# Redesigning a minibinder against a bacterial sigma factor-like protein

The surface this binder covers is mostly helical, with phenylalanines, leucines and an isoleucine lying among glutamates and other polar side chains. It belongs to a bacterial sigma factor-like helix-turn-helix DNA-binding protein.

The target sequence, possibly a single domain: HNLELAFEKETRLELFNRALSTLPFLQREAFIFQQEGFSLMEIAELTHESQETIKSRLRYARNHIKSKVGAQL

The starting 73-residue minibinder: NKYFDSIERLYSLVQASDVEEEARRTLESLYEEGKRKKEAGASSSALITALREFLQALERLAPEALNGLAPSQ

Predicted complex (target, then binder):
């Protein structure tokens, strides 16, 4: 019981790490800044990009991670 | 300062990870440089640059430290 849950949690962490490593750099960067608590506007300023560009990068990153982590067995 | 606070949090992930010593020393050096800039009253622009450089080095030298960003389940 608990060993299977522990294994599933560890597998989930591995899928998350792989999803991060397989994101293109700019999408990964934006995602990490969002996790650090920066707003869309702040990330745009950090990266010298438009807010629309950052919004697109964050949408891509979240979908990518959800696809990789949510598909676990 | 929010930008240095982020450097500090990311560095704590490095300290919590089993990172190779050479990578740890390089990241420590970048952390200390950012700290010196903050203490000297550096502009937000300078601290933003320090944050981006720290994250880029972290991803290159010790990407496993980013495992600490995984949601706890």
């Amino acid at each position: 019981h608990n060993l299977e849950l522990a294994f599933e949690k560890e597998t989930r962490l591995e899928l998350f790490n792989r999803a991060l490593s397989t994101l293109p750099f700019l999408q990964r960067e934006a995602f990490i800044f969002q996790q650090e608590g920066f707003s869309l506007m702040e990330i745009a300023e950090l990266t010298h990009e438009s807010q629309e560009t950052i919004k697109s990068r964050l949408r891509y990153a979240r979908n990518h991670i959800k696809s990789k982590v949510g598909a676990q067995l | 300062n929010k930008y240095f606070d982020s450097i500090e949090r990311l560095y704590s992930l490095v300290q919590a990870s089993d990172v190779e010593e050479e990578a740890r020393r390089t990241l420590e050096s970048l952390y200390e440089e950012g700290k010196r800039k903050k203490e000297a009253g550096a502009s937000s622009s300078a601290l933003i640059t320090a944050l981006r450089e720290f994250l880029q080095a972290l991803e290159r030298l010790a990407p496993e430290a980013l495992n600490g960003l995984a949601p706890s389940q």

Every structure and change in binding here is a computer prediction, with no experimental observation behind it.

At the start, the binder's helix 1 meets target E36, F38 and E42, while helix 3 runs across target F25, E29, I32, F33 and L46. Helix 4 and the tail loop reach target F16, N17 and I32. Each round makes a swap in the reference, meaning the best binder so far, and is judged against it.

Round 1. S44E replaces a helix 3 serine that has no lasting contact with the target. The design ranks higher and becomes the reference. The glutamate finds no steady partner either, so the contacts do not explain the gain.

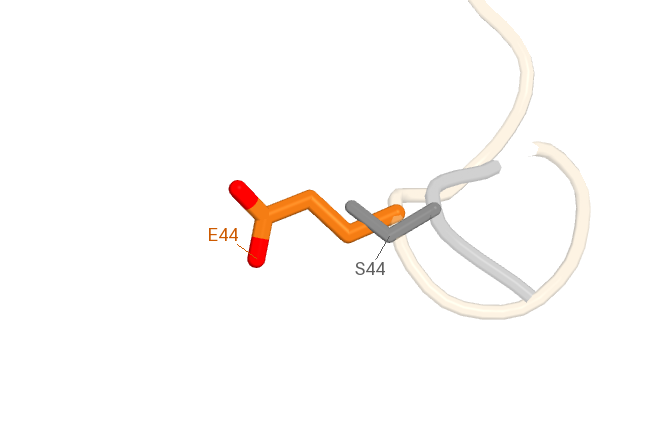
S44E, with no target residue near enough to draw; close-ups show the old side chain in gray, the new in orange and target residues in blue. Each close-up shows one of several predicted models, with close polar atoms joined by dashes; a bond that most other predictions lack is treated as absent in the text.

Round 2. A70F puts an aromatic ring in the tail, where alanine only grazes target L13 and F16. Predicted affinity falls, and alanine stays. The ring lies against target F16, L20, F31 and Q35, but accommodating its bulk may cost more than those contacts return.

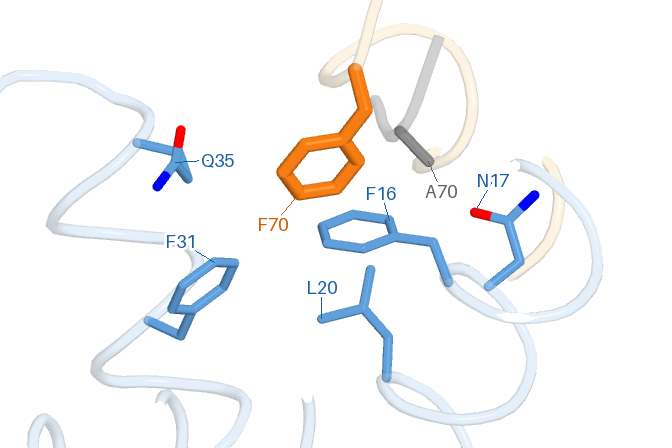
A70F with target F16, N17, L20, F31 and Q35.

Round 3. R9Y changes the helix 1 arginine that forms a salt bridge with target E36. The result is expected to be a far weaker binder and is dropped. Tyrosine still touches that glutamate but has no positive charge, which suggests that the charge pairing is what counts.

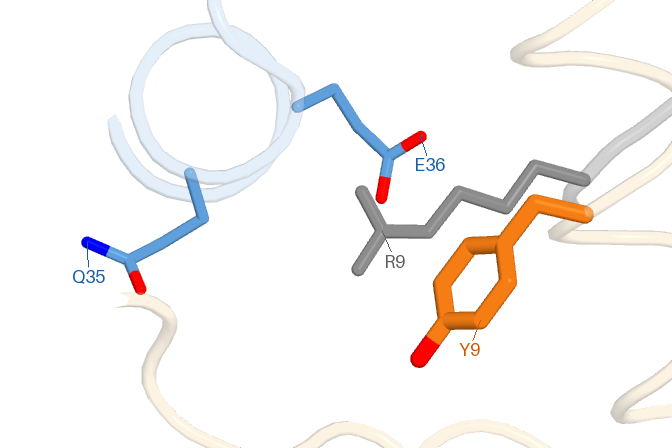
R9Y beside target Q35 and E36.

Round 4. A70I tries a branched side chain in place of the alanine that brushes target L13 and F16. This design ranks lower and is set aside. Isoleucine rests against both residues, but binder L51 loses contact with target L46. As with phenylalanine, extra bulk here may disturb the wider fit.

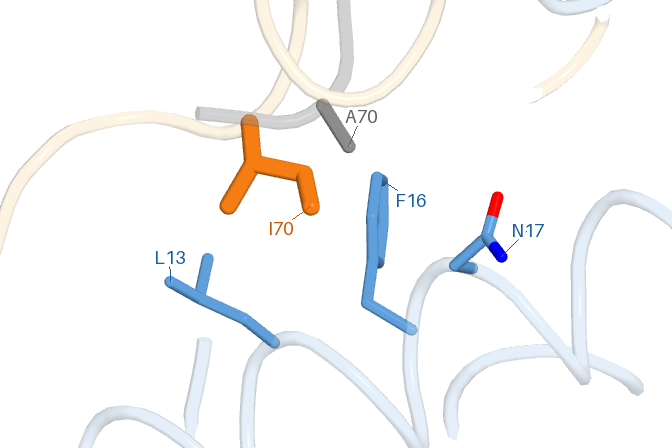
A70I with target L13, F16 and N17.

Round 5. L69I reshapes a tail leucine that leans on target I32. Predicted affinity is about unchanged, so the reference stands. Isoleucine touches target Q35 instead, apparently an even trade.

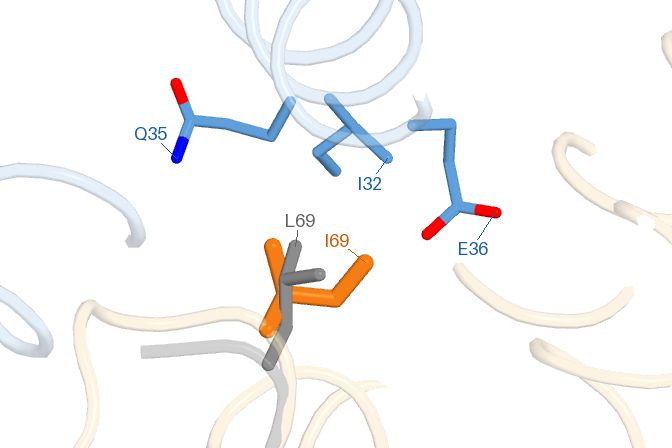
L69I near target I32, Q35 and E36.

Round 6. Q73L makes the binder's terminal residue, which has no stable target contact, hydrophobic. The design ranks about level, and glutamine is retained. Leucine reaches target F16, but a contact made by a potentially mobile chain end may be worth little.

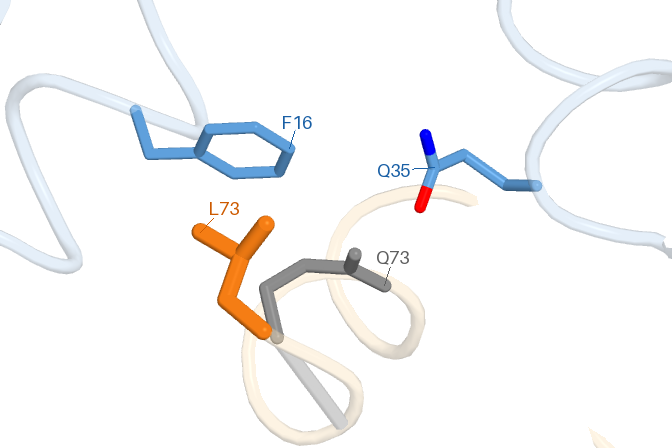
Q73L with target F16 and Q35.

Round 7. L61I alters a helix 3 leucine with no persistent hold on the target. It gives a better predicted binder and is carried forward with S44E. Isoleucine also stays off the target, but binder S72 gains a hydrogen bond to target Q35. Any benefit is probably indirect, perhaps through the binder's own packing.

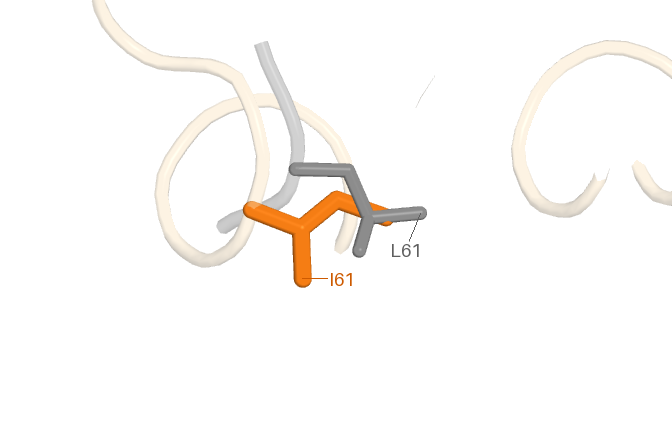
L61I, with no target residue close enough to show.

Round 8. E59I replaces a helix 3 glutamate that contacts target F25 and forms a salt bridge with target R28. Predicted affinity rises, and the swap joins the reference. Isoleucine touches both and adds target E29 and I32, while binder L69 picks up target Q35. Covering this patch, including the carbon stretches of its charged side chains, seems worth more than the salt bridge.

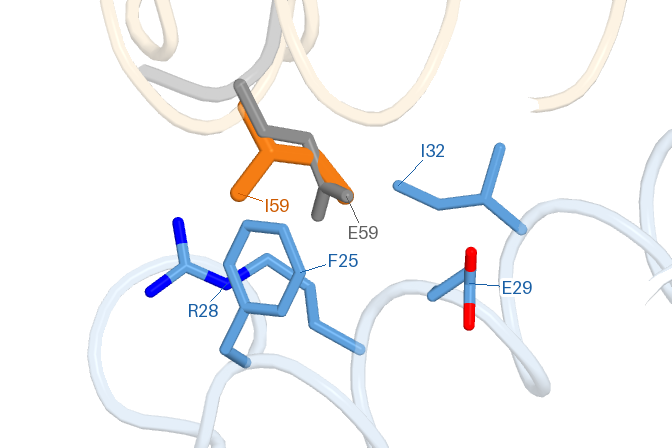
E59I among target F25, R28, E29 and I32.

Round 9. R60F offers a ring where a helix 3 arginine rests on target F25. The ranking hardly moves, and arginine remains. Phenylalanine only skims the target's ring, so a useful aromatic pairing does not appear to form.

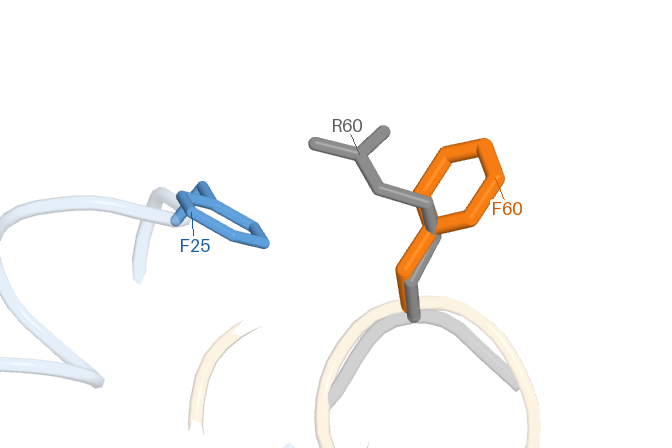
R60F beside target F25.

Round 10. I59L moves the branch point of the side chain covering target F25, R28, E29 and I32. By the model, the design is about as likely to bind, and isoleucine stays. Leucine keeps all but target I32, suggesting that either medium-sized aliphatic residue serves.

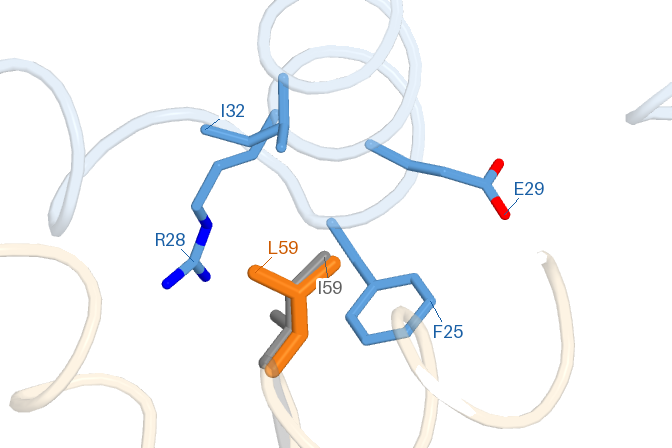
I59L with target F25, R28, E29 and I32.

Round 11. L69V shortens the tail leucine, now lying against target I32 and Q35. Predicted affinity holds roughly steady, leaving the reference as it is. Valine makes only glancing contact with target F16 and Q35, so the leucine's packing probably contributes little.

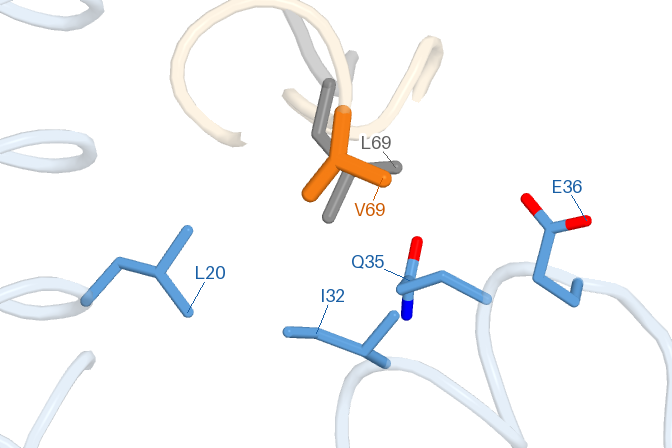
L69V near target L20, I32, Q35 and E36.

Round 12. P63S replaces a helix 4 proline that just reaches target R28. This is a poorer predicted binder and is discarded. Serine touches that arginine just as lightly. Binder A70 settles on target F16, but binder I48, L51 and L69 lose their respective contacts with target E45, L46 and Q35. Proline's rigid backbone may help position the surrounding helices.

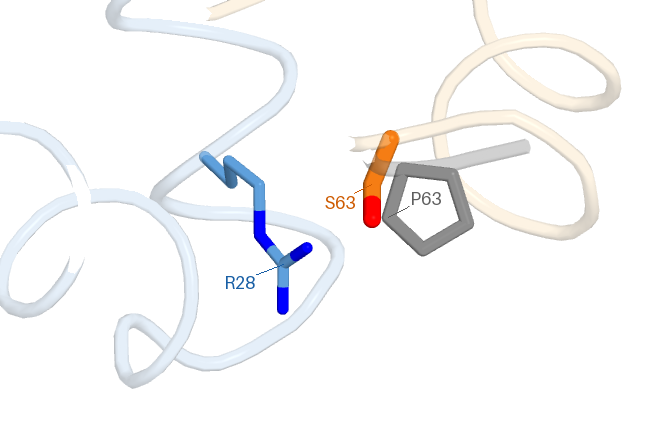
P63S beside target R28.

Round 13. I59W brings tryptophan to the position where isoleucine meets target F25, R28, E29 and I32. Predicted affinity falls sharply, and the swap is rejected. Tryptophan touches the same residues, and binder L69 and A70 gain contact with target F16. However, binder I48, L51 and R52 lose their packing against target E45, L46 and E29, respectively. The large ring probably nudges helix 3 out of its seat.

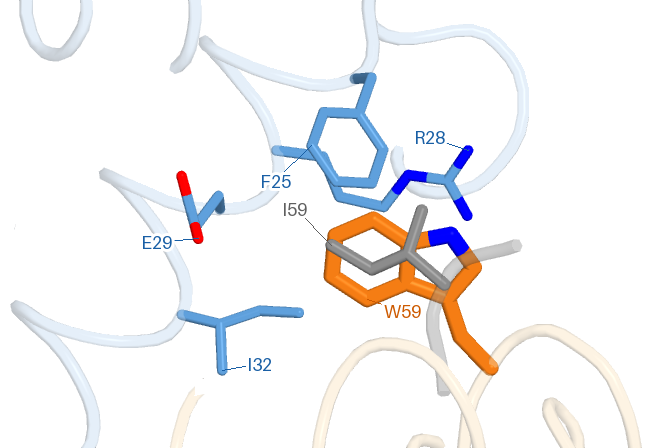
I59W among target F25, R28, E29 and I32.

Round 14. L69K puts a charge where leucine contacts target I32 and Q35. The design ranks about even with the reference, which is kept. Lysine has no steady target partner, further evidence that this side chain carries little of the interface.

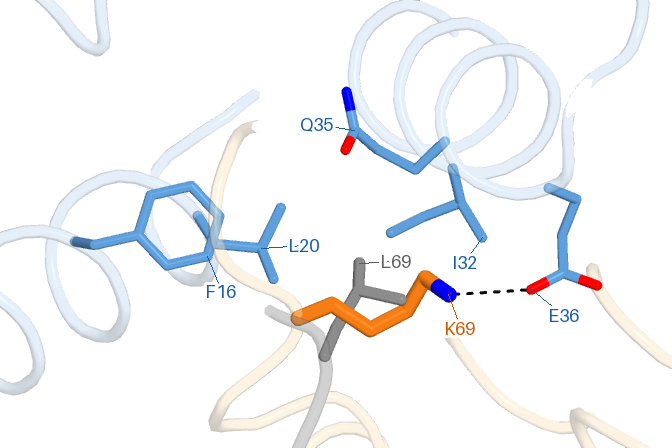
L69K with target F16, L20, I32, Q35 and E36.

Round 15. S72A removes the hydroxyl from a tail serine that hydrogen-bonds to target Q35 through both side chain and backbone. The variant is expected to bind about equally well and is not adopted. Alanine holds no lasting contact, so these bonds look dispensable and are unlikely to explain round 7.

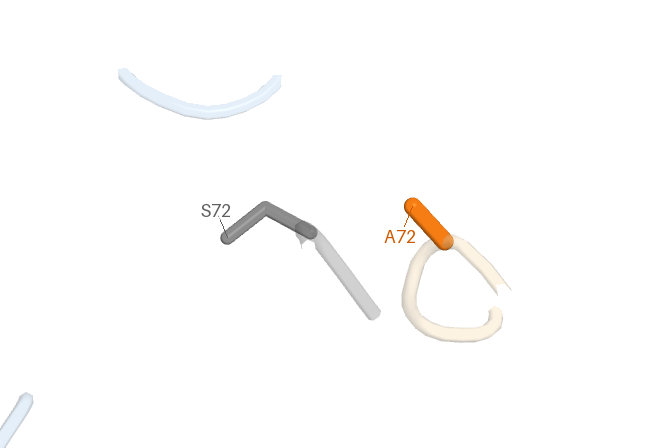
S72A, with the old binder overlaid on the new pose and no target residue near enough to draw.

Round 16. R52M replaces a helix 3 arginine that lies against target E29, F33 and T47. It forms a salt bridge with that glutamate and a hydrogen bond to the threonine's backbone, while sitting near the like charge of target R57. By the model, the variant is far less likely to bind, so arginine stays. Methionine contacts target F33, L46 and T47 without either polar bond, and binder I48 and L51 lose target E45 and L46, respectively. Arginine's bonds probably anchor the helix, outweighing any repulsion.

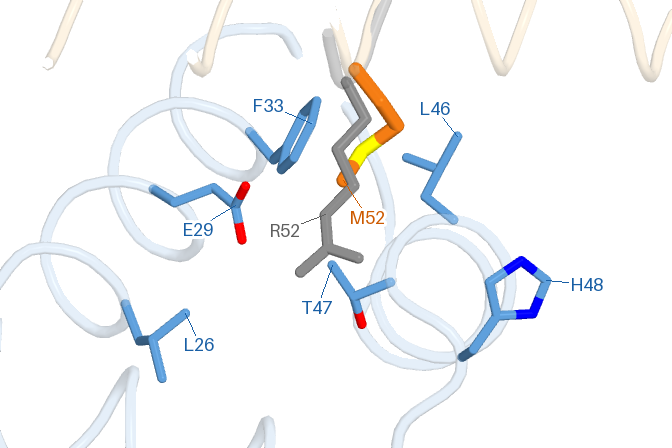
R52M with target L26, E29, F33, L46, T47 and H48.

Round 17. N67Q lengthens a helix 4 side chain that touches target N17. Predicted affinity is essentially the same, and the reference stands. Glutamine keeps that contact, consistent with the two amides doing the same job.

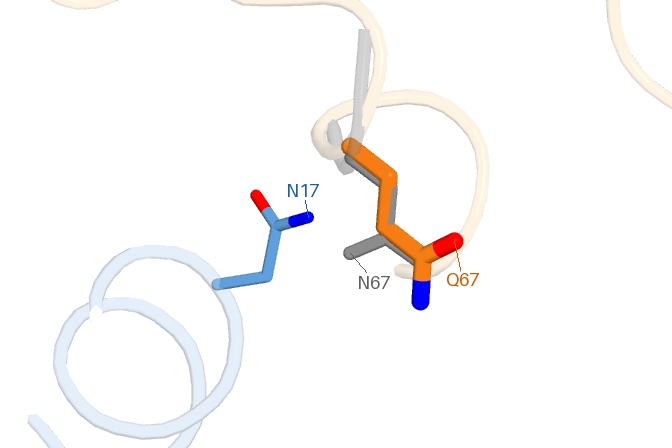
N67Q beside target N17.

The best design overall is the reference from round 8, carrying S44E + E59I + L61I. It ranks far higher than the start, and its interface is predicted with confidence.

Its sequence: NKYFDSIERLYSLVQASDVEEEARRTLESLYEEGKRKKEAGASESALITALREFLQALIRIAPEALNGLAPSQ

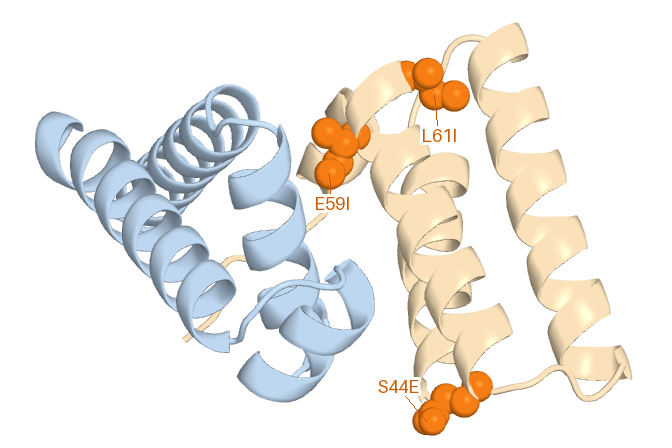
The final complex, with the target pale blue, the binder pale orange and side chains that differ from the start as orange spheres.

For this target, the predictions favor hydrophobic packing held in place by charge pairs. Binder Y3, I48, L51 and L55 together cover target I32, F33, F38 and L46, although no swap tests them. Arginines at binder positions 9 and 52 pair with target E36 and E29, and the uncharged replacement tried at each carries a large predicted cost. Position 59 does best with isoleucine or leucine over target F25 and R28, with glutamate ranking lower and tryptophan far lower.

The model also prefers E44, I61 and P63 in the binder, despite their having little or no direct contact. It disfavors bulk in place of binder A70 and is largely indifferent to the swaps tried at 60, 67, 69, 72 and 73. Above all, the predictions argue against adding tail contacts at the expense of the fit along helix 3.